Our target was a putative transcriptional regulator from Nocardia, or possibly one domain of it, and our binder was a nanobody.

Here is the target: MAEITAQQCVDILFETTGRRIGPGTFRSYAHRGYAPAPVRHIGRTPVWDEAEIVEWIAERPGQGTRTDLSS

And here is the starting nanobody: QVQLQESGGGLVQAGGSLRLSCAASGFTSSIFLMGWYRQAPGKEREFVAAITRSGKAVYADSVKGRFTISRDNAKNTVYLQMNSLKPEDTAVYYCAALQAVGDGSERYWGQGTQVTVSS

Folding the sequences together gives this model.
Amino acid sequence: MAEITAQQCVDILFETTGRRIGPGTFRSYAHRGYAPAPVRHIGRTPVWDEAEIVEWIAERPGQGTRTDLSS
Amino acid sequence: QVQLQESGGGLVQAGGSLRLSCAASGFTSSIFLMGWYRQAPGKEREFVAAITRSGKAVYADSVKGRFTISRDNAKNTVYLQMNSLKPEDTAVYYCAALQAVGDGSERYWGQGTQVTVSS
């Protein structure tokens, strides 16, 4: 089972859509139901299911828009 | 350090097919995402497709139904099967990988492989 952190979620989001948001913003999205909820915590750190995050990204409009990959 | 080696590019007629390969080496942790980007002359690099360790894939709208990404975890190799190629697909195609590093990730790029689709 592949579990990822909020930082890794936003890294995938940036790679696939070019949208750059912080992990705090992503946690807020999850809290408000805009993004998938964490599947559990490791200590105080929430983690998400990798496949669920990729599926959520795939359902969003804007895949294939131009991205800034120069950094 | 992670190194990515692409192969499979070339010149092909419109409507034709190509299969790109990218092998990863030198990783020290999980490579949790592998994918393909492309850059045409005078344009920004754009996302094409990505695939997770478990085989879950995301595609740019412009390639859905024509391109298929797949991954061989035993070889740490990602493939892009490109069918029904159009001149608009002409670009340098770059392999990319995200390796887990602590709570974050590091992105690595290949050198790129040229795909040219003639009309």
């Amino acid at each position: 089972m592949a579990e990822i952190t909020a930082q890794q979620c936003v890294d995938i989001l940036f790679e696939t859509t070019g949208r750059r948001i912080g992990p705090g913003t992503f946690r807020s999205y999850a809290h408000r139901g805009y993004a998938p909820a964490p599947v559990r915590h490791i200590g105080r750190t929430p983690v998400w299911d990798e496949a669920e995050i990729v599926e959520w990204i795939a359902e969003r409009p804007g895949q294939g828009t131009r991205t800034d990959l120069s950094s | 350090q992670v190194q990515l080696q692409e192969s499979g590019g070339g010149l092909v007629q419109a409507g034709g097919s190509l299969r790109l390969s990218c092998a990863a080496s030198g990783f020290t942790s999980s490579i949790f995402l592998m994918g393909w980007y492309r850059q045409a002359p005078g344009k920004e690099r754009e996302f094409v497709a990505a695939i997770t360790r478990s085989g879950k894939a995301v595609y740019a709208d412009s390639v859905k139904g024509r391109f298929t990404i797949s991954r061989d975890n035993a070889k740490n190799t990602v493939y892009l099967q490109m069918n029904s190629l159009k001149p608009e697909d002409t670009a340098v195609y770059y392999c990319a990988a995200l390796q887990a590093v602590g709570d974050g990730s590091e992105r690595y790029w290949g050198q790129g492989t040229q795909v040219t689709v003639s009309s």

The site was mostly helical, with the target's Q8, D11, I12, E15 and T16 on one stretch and its E50, V54 and E55 on another. The nanobody met the first with CDR1, CDR3 and its framework, and the second with CDR2. Numbering is sequential along each chain, with no antibody scheme, and mutations always belong to the binder. Every structure and change in binding I'll describe was predicted, not measured.

## Y59→L/D103→T

The binder bearing Y59→L/D103→T was predicted to perform about like the starting design, which we kept. Y59 in CDR2 had only grazed the target's Q63, so it had little to lose. Position 103 in CDR3 hydrogen-bonded to the target's T5 through its backbone, and threonine preserved both that bond and the packing.

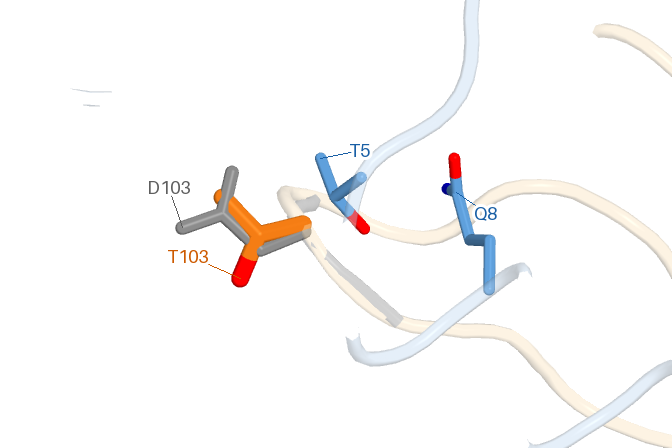
D103→T beside target T5 and Q8, with the old side chain gray, the new one orange and target residues blue. Each close-up shows one of several predicted models, with close polar atoms joined by dashes; the text follows the consensus of the predictions, so the two can differ.

## T52→W/R53→Y

The computed effect of T52→W/R53→Y was a large reduction in binding from the start. T52 had rested against the target's E50 and V54, while R53 formed a salt bridge with that E50. The variant could not be placed reliably, so crowding and a lost charge pair were only plausible explanations.

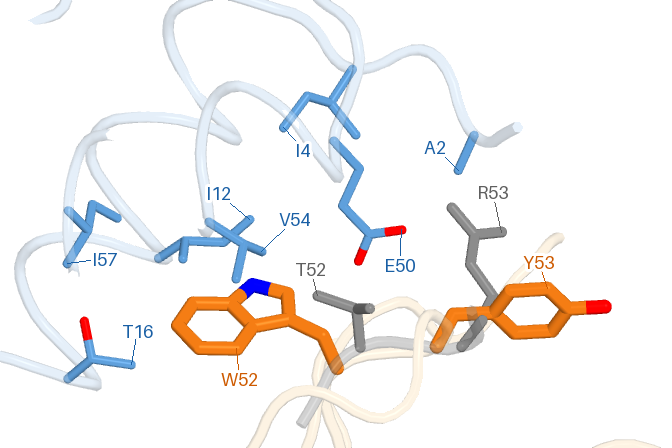
T52→W/R53→Y with target residues including E50 and V54.

## F32→L/D103→E

Variant F32→L/D103→E was predicted to roughly preserve affinity, and the starting design stayed. In CDR1, leucine still touched the target's Q8 but no longer its I12, while E103 held on to target T5. New contacts, from binder G102 to target Q8 and binder S105 to target D11, may have compensated.

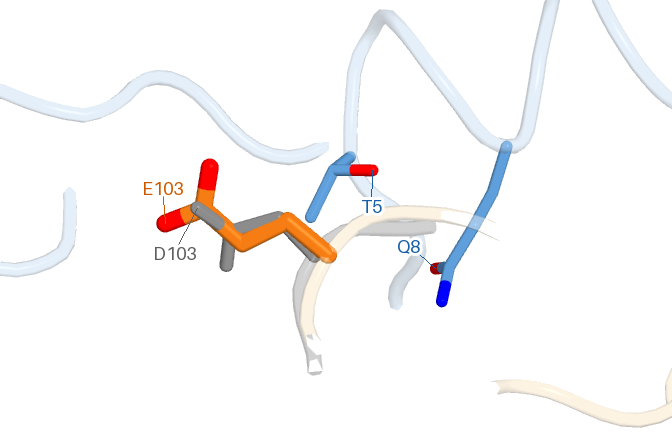
D103→E beside target T5 and Q8.

## F32→M/L98→G

With F32→M/L98→G, modelled engagement faded sharply from the start, leaving no trustworthy pose. F32 had covered the target's Q8 and I12, and L98 its D11 and E15. Glycine may have left a hollow and loosened CDR3, but we can't separate that from losing the aromatic ring.

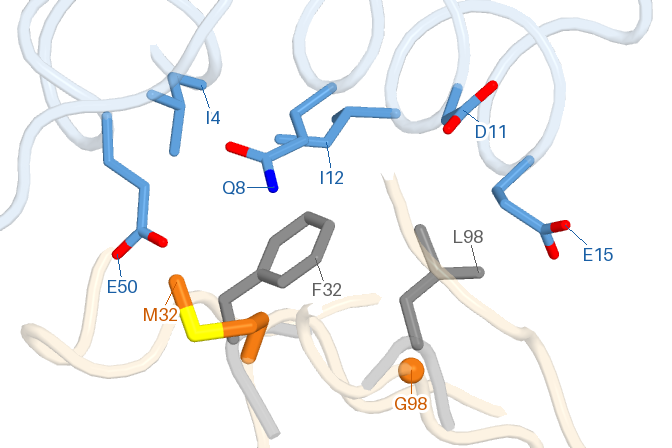
F32→M/L98→G laid onto the earlier design's pose, near target Q8, D11, I12 and E15.

## T52→K/G104→S

Next to the starting design, T52→K/G104→S was predicted to bind far worse, and its placement was uncertain. You might expect lysine to suit the target's nearby E50, but any attraction apparently fell short. G104 had bonded to target Q8 through its backbone, in a conformation that perhaps favored glycine.

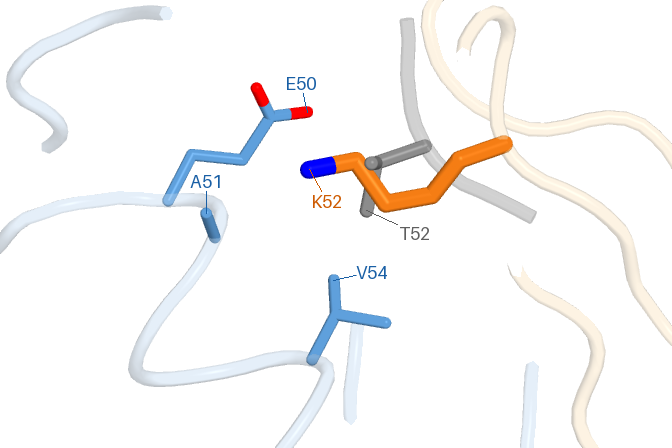
T52→K beside target E50, A51 and V54.

## K56→N/S105→V

Per the model, K56→N/S105→V probably lowered affinity relative to the start. Asparagine could not reproduce K56's salt bridge to the target's E55, and valine lacked the hydroxyl that let S105 bond with target D11. Without a dependable structure, neither loss could be singled out.

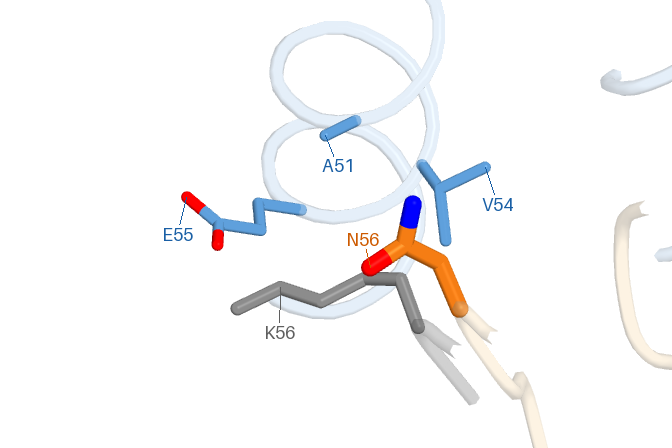
K56→N beside target A51, V54 and E55.

## F32→Y/G104→S

The binder bearing F32→Y/G104→S underperformed the starting design in the prediction. Yet tyrosine still lay against the target's Q8 and I12, and S104 retained the backbone bond to that Q8. The contacts did not explain the decline.

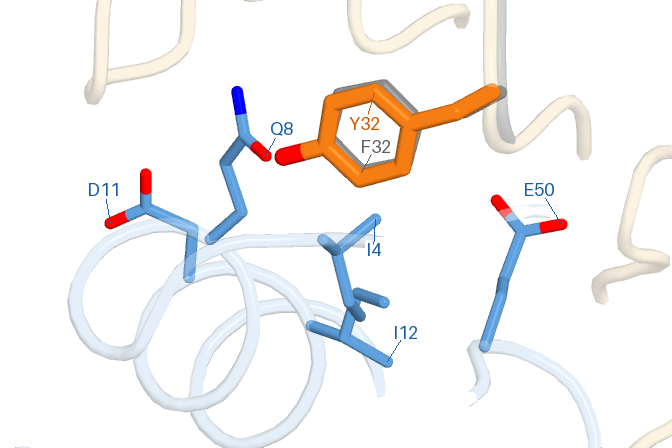
F32→Y with target residues including Q8 and I12.

## A50→Y/D103→Q

Judged against the start, the computed effect of A50→Y/D103→Q was reduced binding. The binder's A50 had only brushed target T16, whereas tyrosine pressed against it and hydrogen-bonded to target E15. Q103 kept its hold on target T5. However, the binder's F32, F47 and T52 lost their packing against target I12, T16 and E50, respectively, suggesting that the new ring displaced its neighbors.

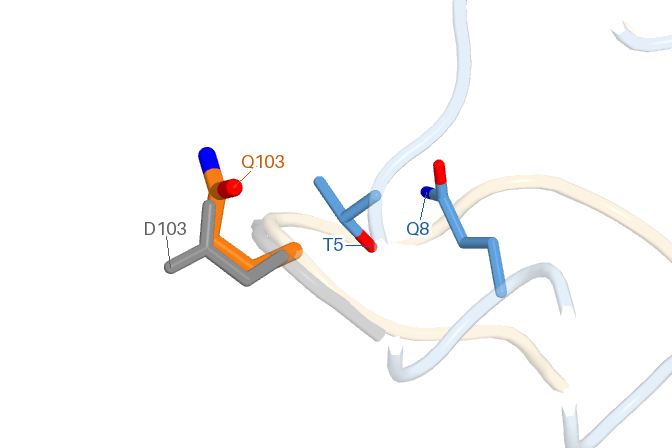
D103→Q beside target T5 and Q8.

## D103→L/S105→H

Variant D103→L/S105→H was predicted to have lower affinity than the start, and no clear binding mode emerged. Position 103 had kept its contacts with target T5 through other substitutions, so I'd suspect that histidine fitted poorly where the small serine had bonded to target D11. That change was not tested alone, though.

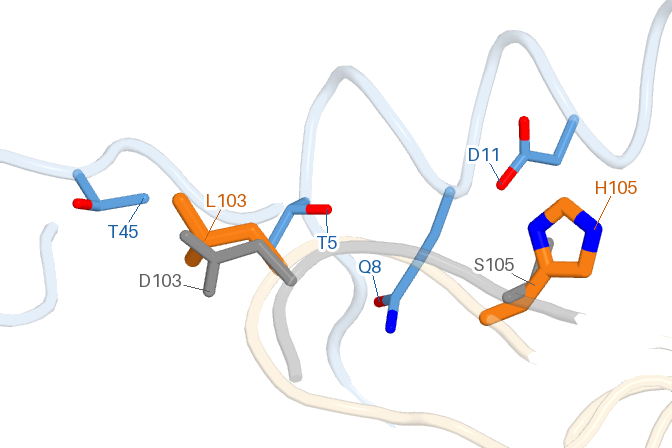
D103→L/S105→H with target T5, Q8, D11 and T45.

## K56→A/A100→S

With K56→A/A100→S, modelled engagement strengthened over the start, making this the best design so far. Alanine gave up the salt bridge to target E55 and nestled against target A51 and V54. At position 100, a glancing contact with target Q8 became a hydrogen bond, and the binder's E44 gained a salt bridge to target R66. These gains seemingly outweighed the lost charge pair.

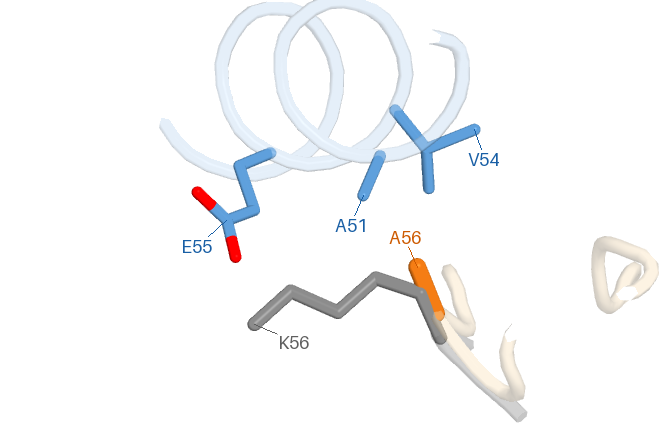
K56→A beside target A51, V54 and E55.

## L33→G/G104→K

Next to that new best design, L33→G/G104→K was expected to bind far worse, and it found no convincing pose. Glycine removed the side chain that had leaned on the target's I12 and E15, while lysine added bulk where CDR3's backbone met target Q8. Either could have been responsible.

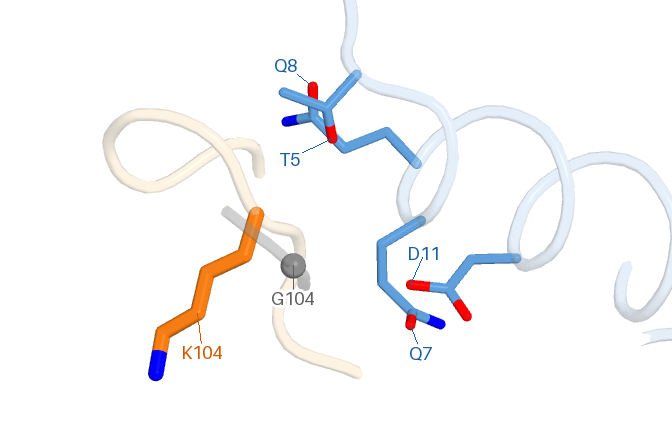
G104→K beside target T5, Q7, Q8 and D11.

## D103→Y/R107→Y

Per the model, D103→Y/R107→Y probably left affinity far below the best design so far. R107 had both lain against the target's E15 and formed a salt bridge with it. A neutral tyrosine cannot supply that charge, a plausible cause, although the variant's geometry was unresolved and Y103 may have contributed.

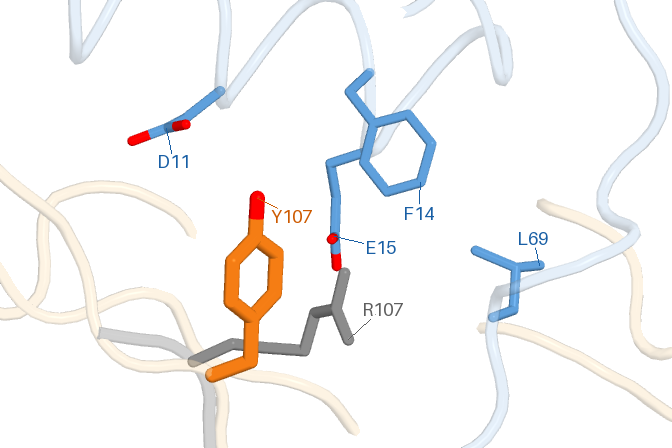
R107→Y beside target D11, F14, E15 and L69.

## L33→I/S100→Y

The binder bearing L33→I/S100→Y was predicted to fall far short of the best design so far. Isoleucine kept target I12 but lost target E15. Tyrosine reached the target's I4, Q8 and E50, trading the hydrogen bond with Q8 for one with E50. Meanwhile, binder F32 lost target Q8, and framework packing against target R66 and L69 slipped. Local gains apparently came at the expense of the wider fit.

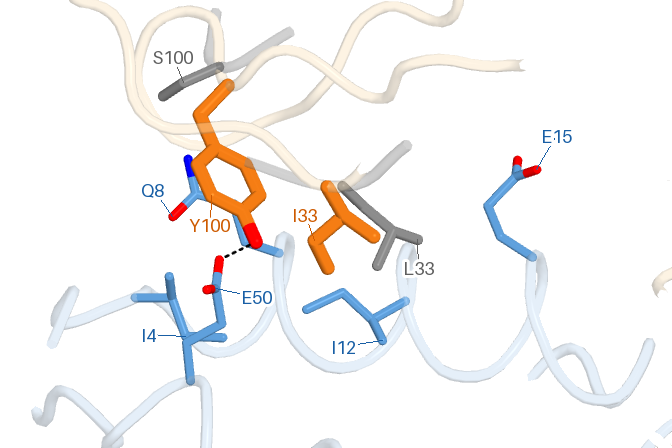
L33→I/S100→Y with target I4, Q8, I12, E15 and E50.

## F32→H/S100→G

Against the best design so far, the computed effect of F32→H/S100→G was a steep reduction in binding. Histidine maintained packing with the target's Q8 and I12 and even hydrogen-bonded to Q8. But glycine gave up serine's bond to that residue, and binder E44 lost target R66. Those losses, or the cost of burying a more polar ring, may have dominated.

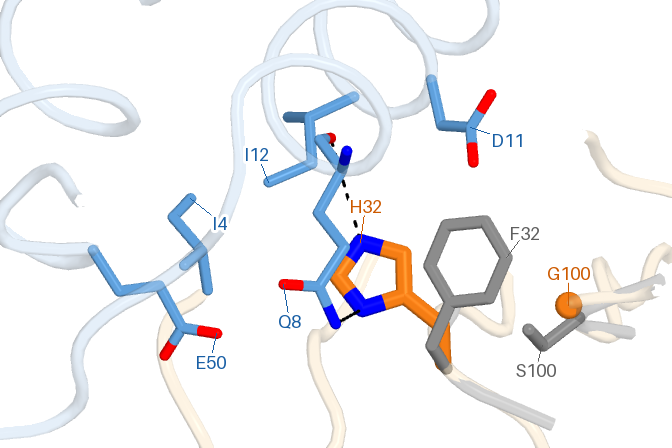
F32→H/S100→G near target Q8 and I12, with the old binder laid onto the new pose.

## T52→E/S54→D

Variant T52→E/S54→D was predicted to enhance affinity, and both mutations joined K56→A/A100→S in the best design so far. E52 kept threonine's packing against target E50 and V54 and added target A51. Binder F32 also reached target E50, and binder A56 reached target E55. Notice, though, that E52 and D54 sat near the target's like-charged E50 and D49, respectively. Broader packing perhaps outweighed the repulsion.

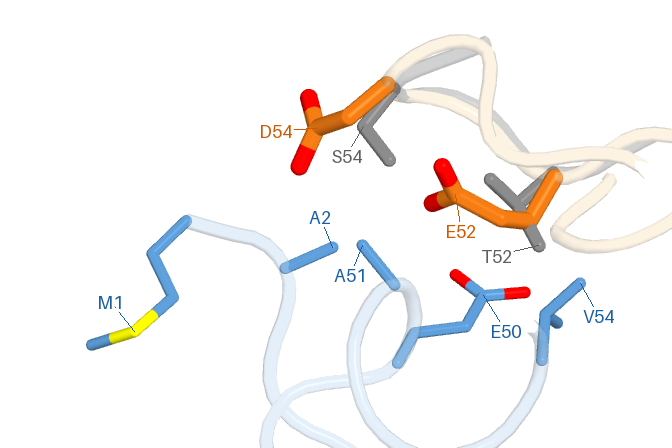
T52→E/S54→D with target residues including E50, A51 and V54.

## F32→E/Y59→R

With F32→E/Y59→R, modelled engagement fell far below this updated design, and the binder could not be positioned with confidence. F32 had spanned the target's Q8, I12 and E50, a partly greasy, partly acidic spot that probably suited glutamate poorly. Y59 had merely skimmed target Q63, though arginine there could also have mattered.

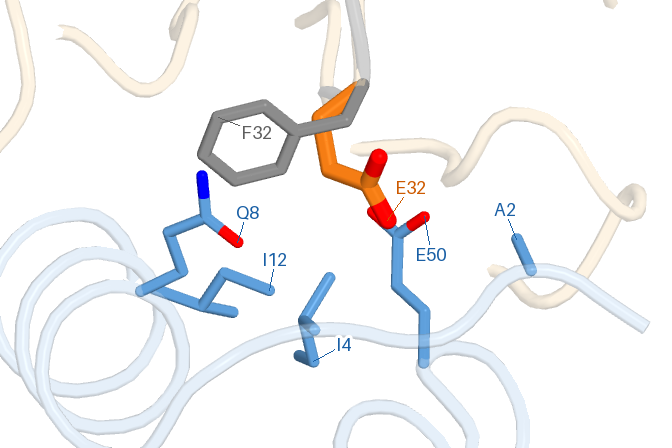
F32→E laid onto the earlier design's pose, near target Q8, I12 and E50.

## A56→Y/G104→R

Next to the best design so far, A56→Y/G104→R was predicted to bind far worse, with no settled pose. A56 had fitted against the target's A51, V54 and E55, and G104's backbone had bonded to target Q8. Large side chains may simply have lacked room at one or both positions.

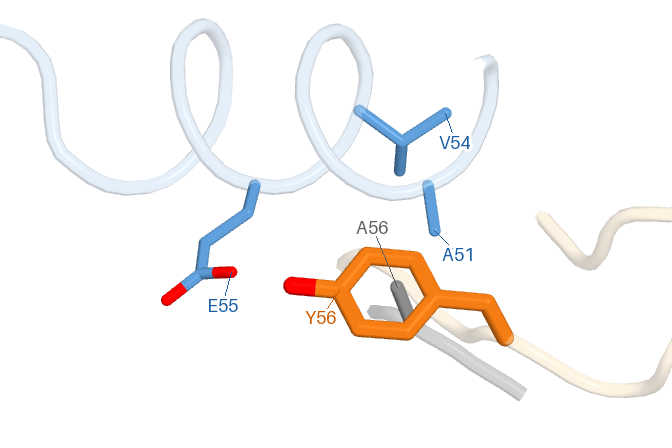
A56→Y beside target A51, V54 and E55.

## D54→E/Y59→F

Per the model, D54→E/Y59→F probably boosted affinity over the best design so far, and both mutations were kept. E54 remained near the target's acidic D49 but gained a hydrogen bond to the backbone of target M1, plausibly through its longer reach. F59, like tyrosine, scarcely met target Q63, and binder R45 lost its packing against target L69. The new bond was a tempting explanation, but neither mutation was isolated.

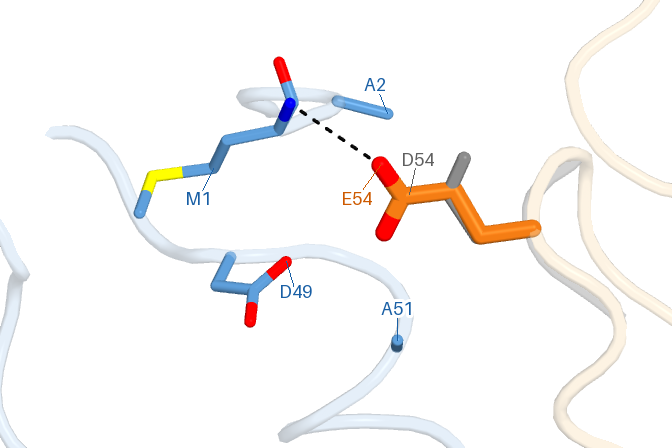
D54→E beside target M1, A2, D49 and A51.

## What the target wanted

The best design overall carried T52→E/S54→E/K56→A/Y59→F/A100→S. It was predicted to bind far better than the start, with a confidently modelled interface.

Here is its sequence: QVQLQESGGGLVQAGGSLRLSCAASGFTSSIFLMGWYRQAPGKEREFVAAIEREGAAVFADSVKGRFTISRDNAKNTVYLQMNSLKPEDTAVYYCAALQSVGDGSERYWGQGTQVTVSS

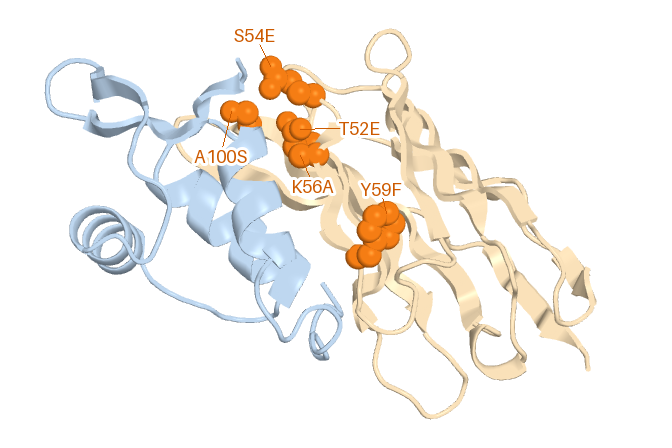
The whole final complex, with the target pale blue, the binder pale orange and side chains that differ from the start as orange spheres.

So what should you take away? Against the target's helix from Q8 to T16, the predictions favored keeping the binder's hydrophobic F32, L33, F47 and L98, although leucine was tolerated at 32. Around these, they favored polar partners: serines at 100 and 105 for target Q8 and D11, and Y37 and a positively charged R107 for target E15. Position 103 bonded through its backbone and accepted threonine or glutamate, whereas every variant that replaced G104 fared worse.

In CDR2, the predictions favored glutamates at 52 and 54, R53 paired with target E50, and a small alanine at 56 against target A51, V54 and E55. Fit there seemed a better guide than charge alone.

Since the mutations came in pairs, these preferences remain inferences. Still, the predictions argued against stripping the packing leucines down to glycine, giving up either salt-bridging arginine, or putting bulky rings at the binder's positions 50, 52, 56, 100 and 105.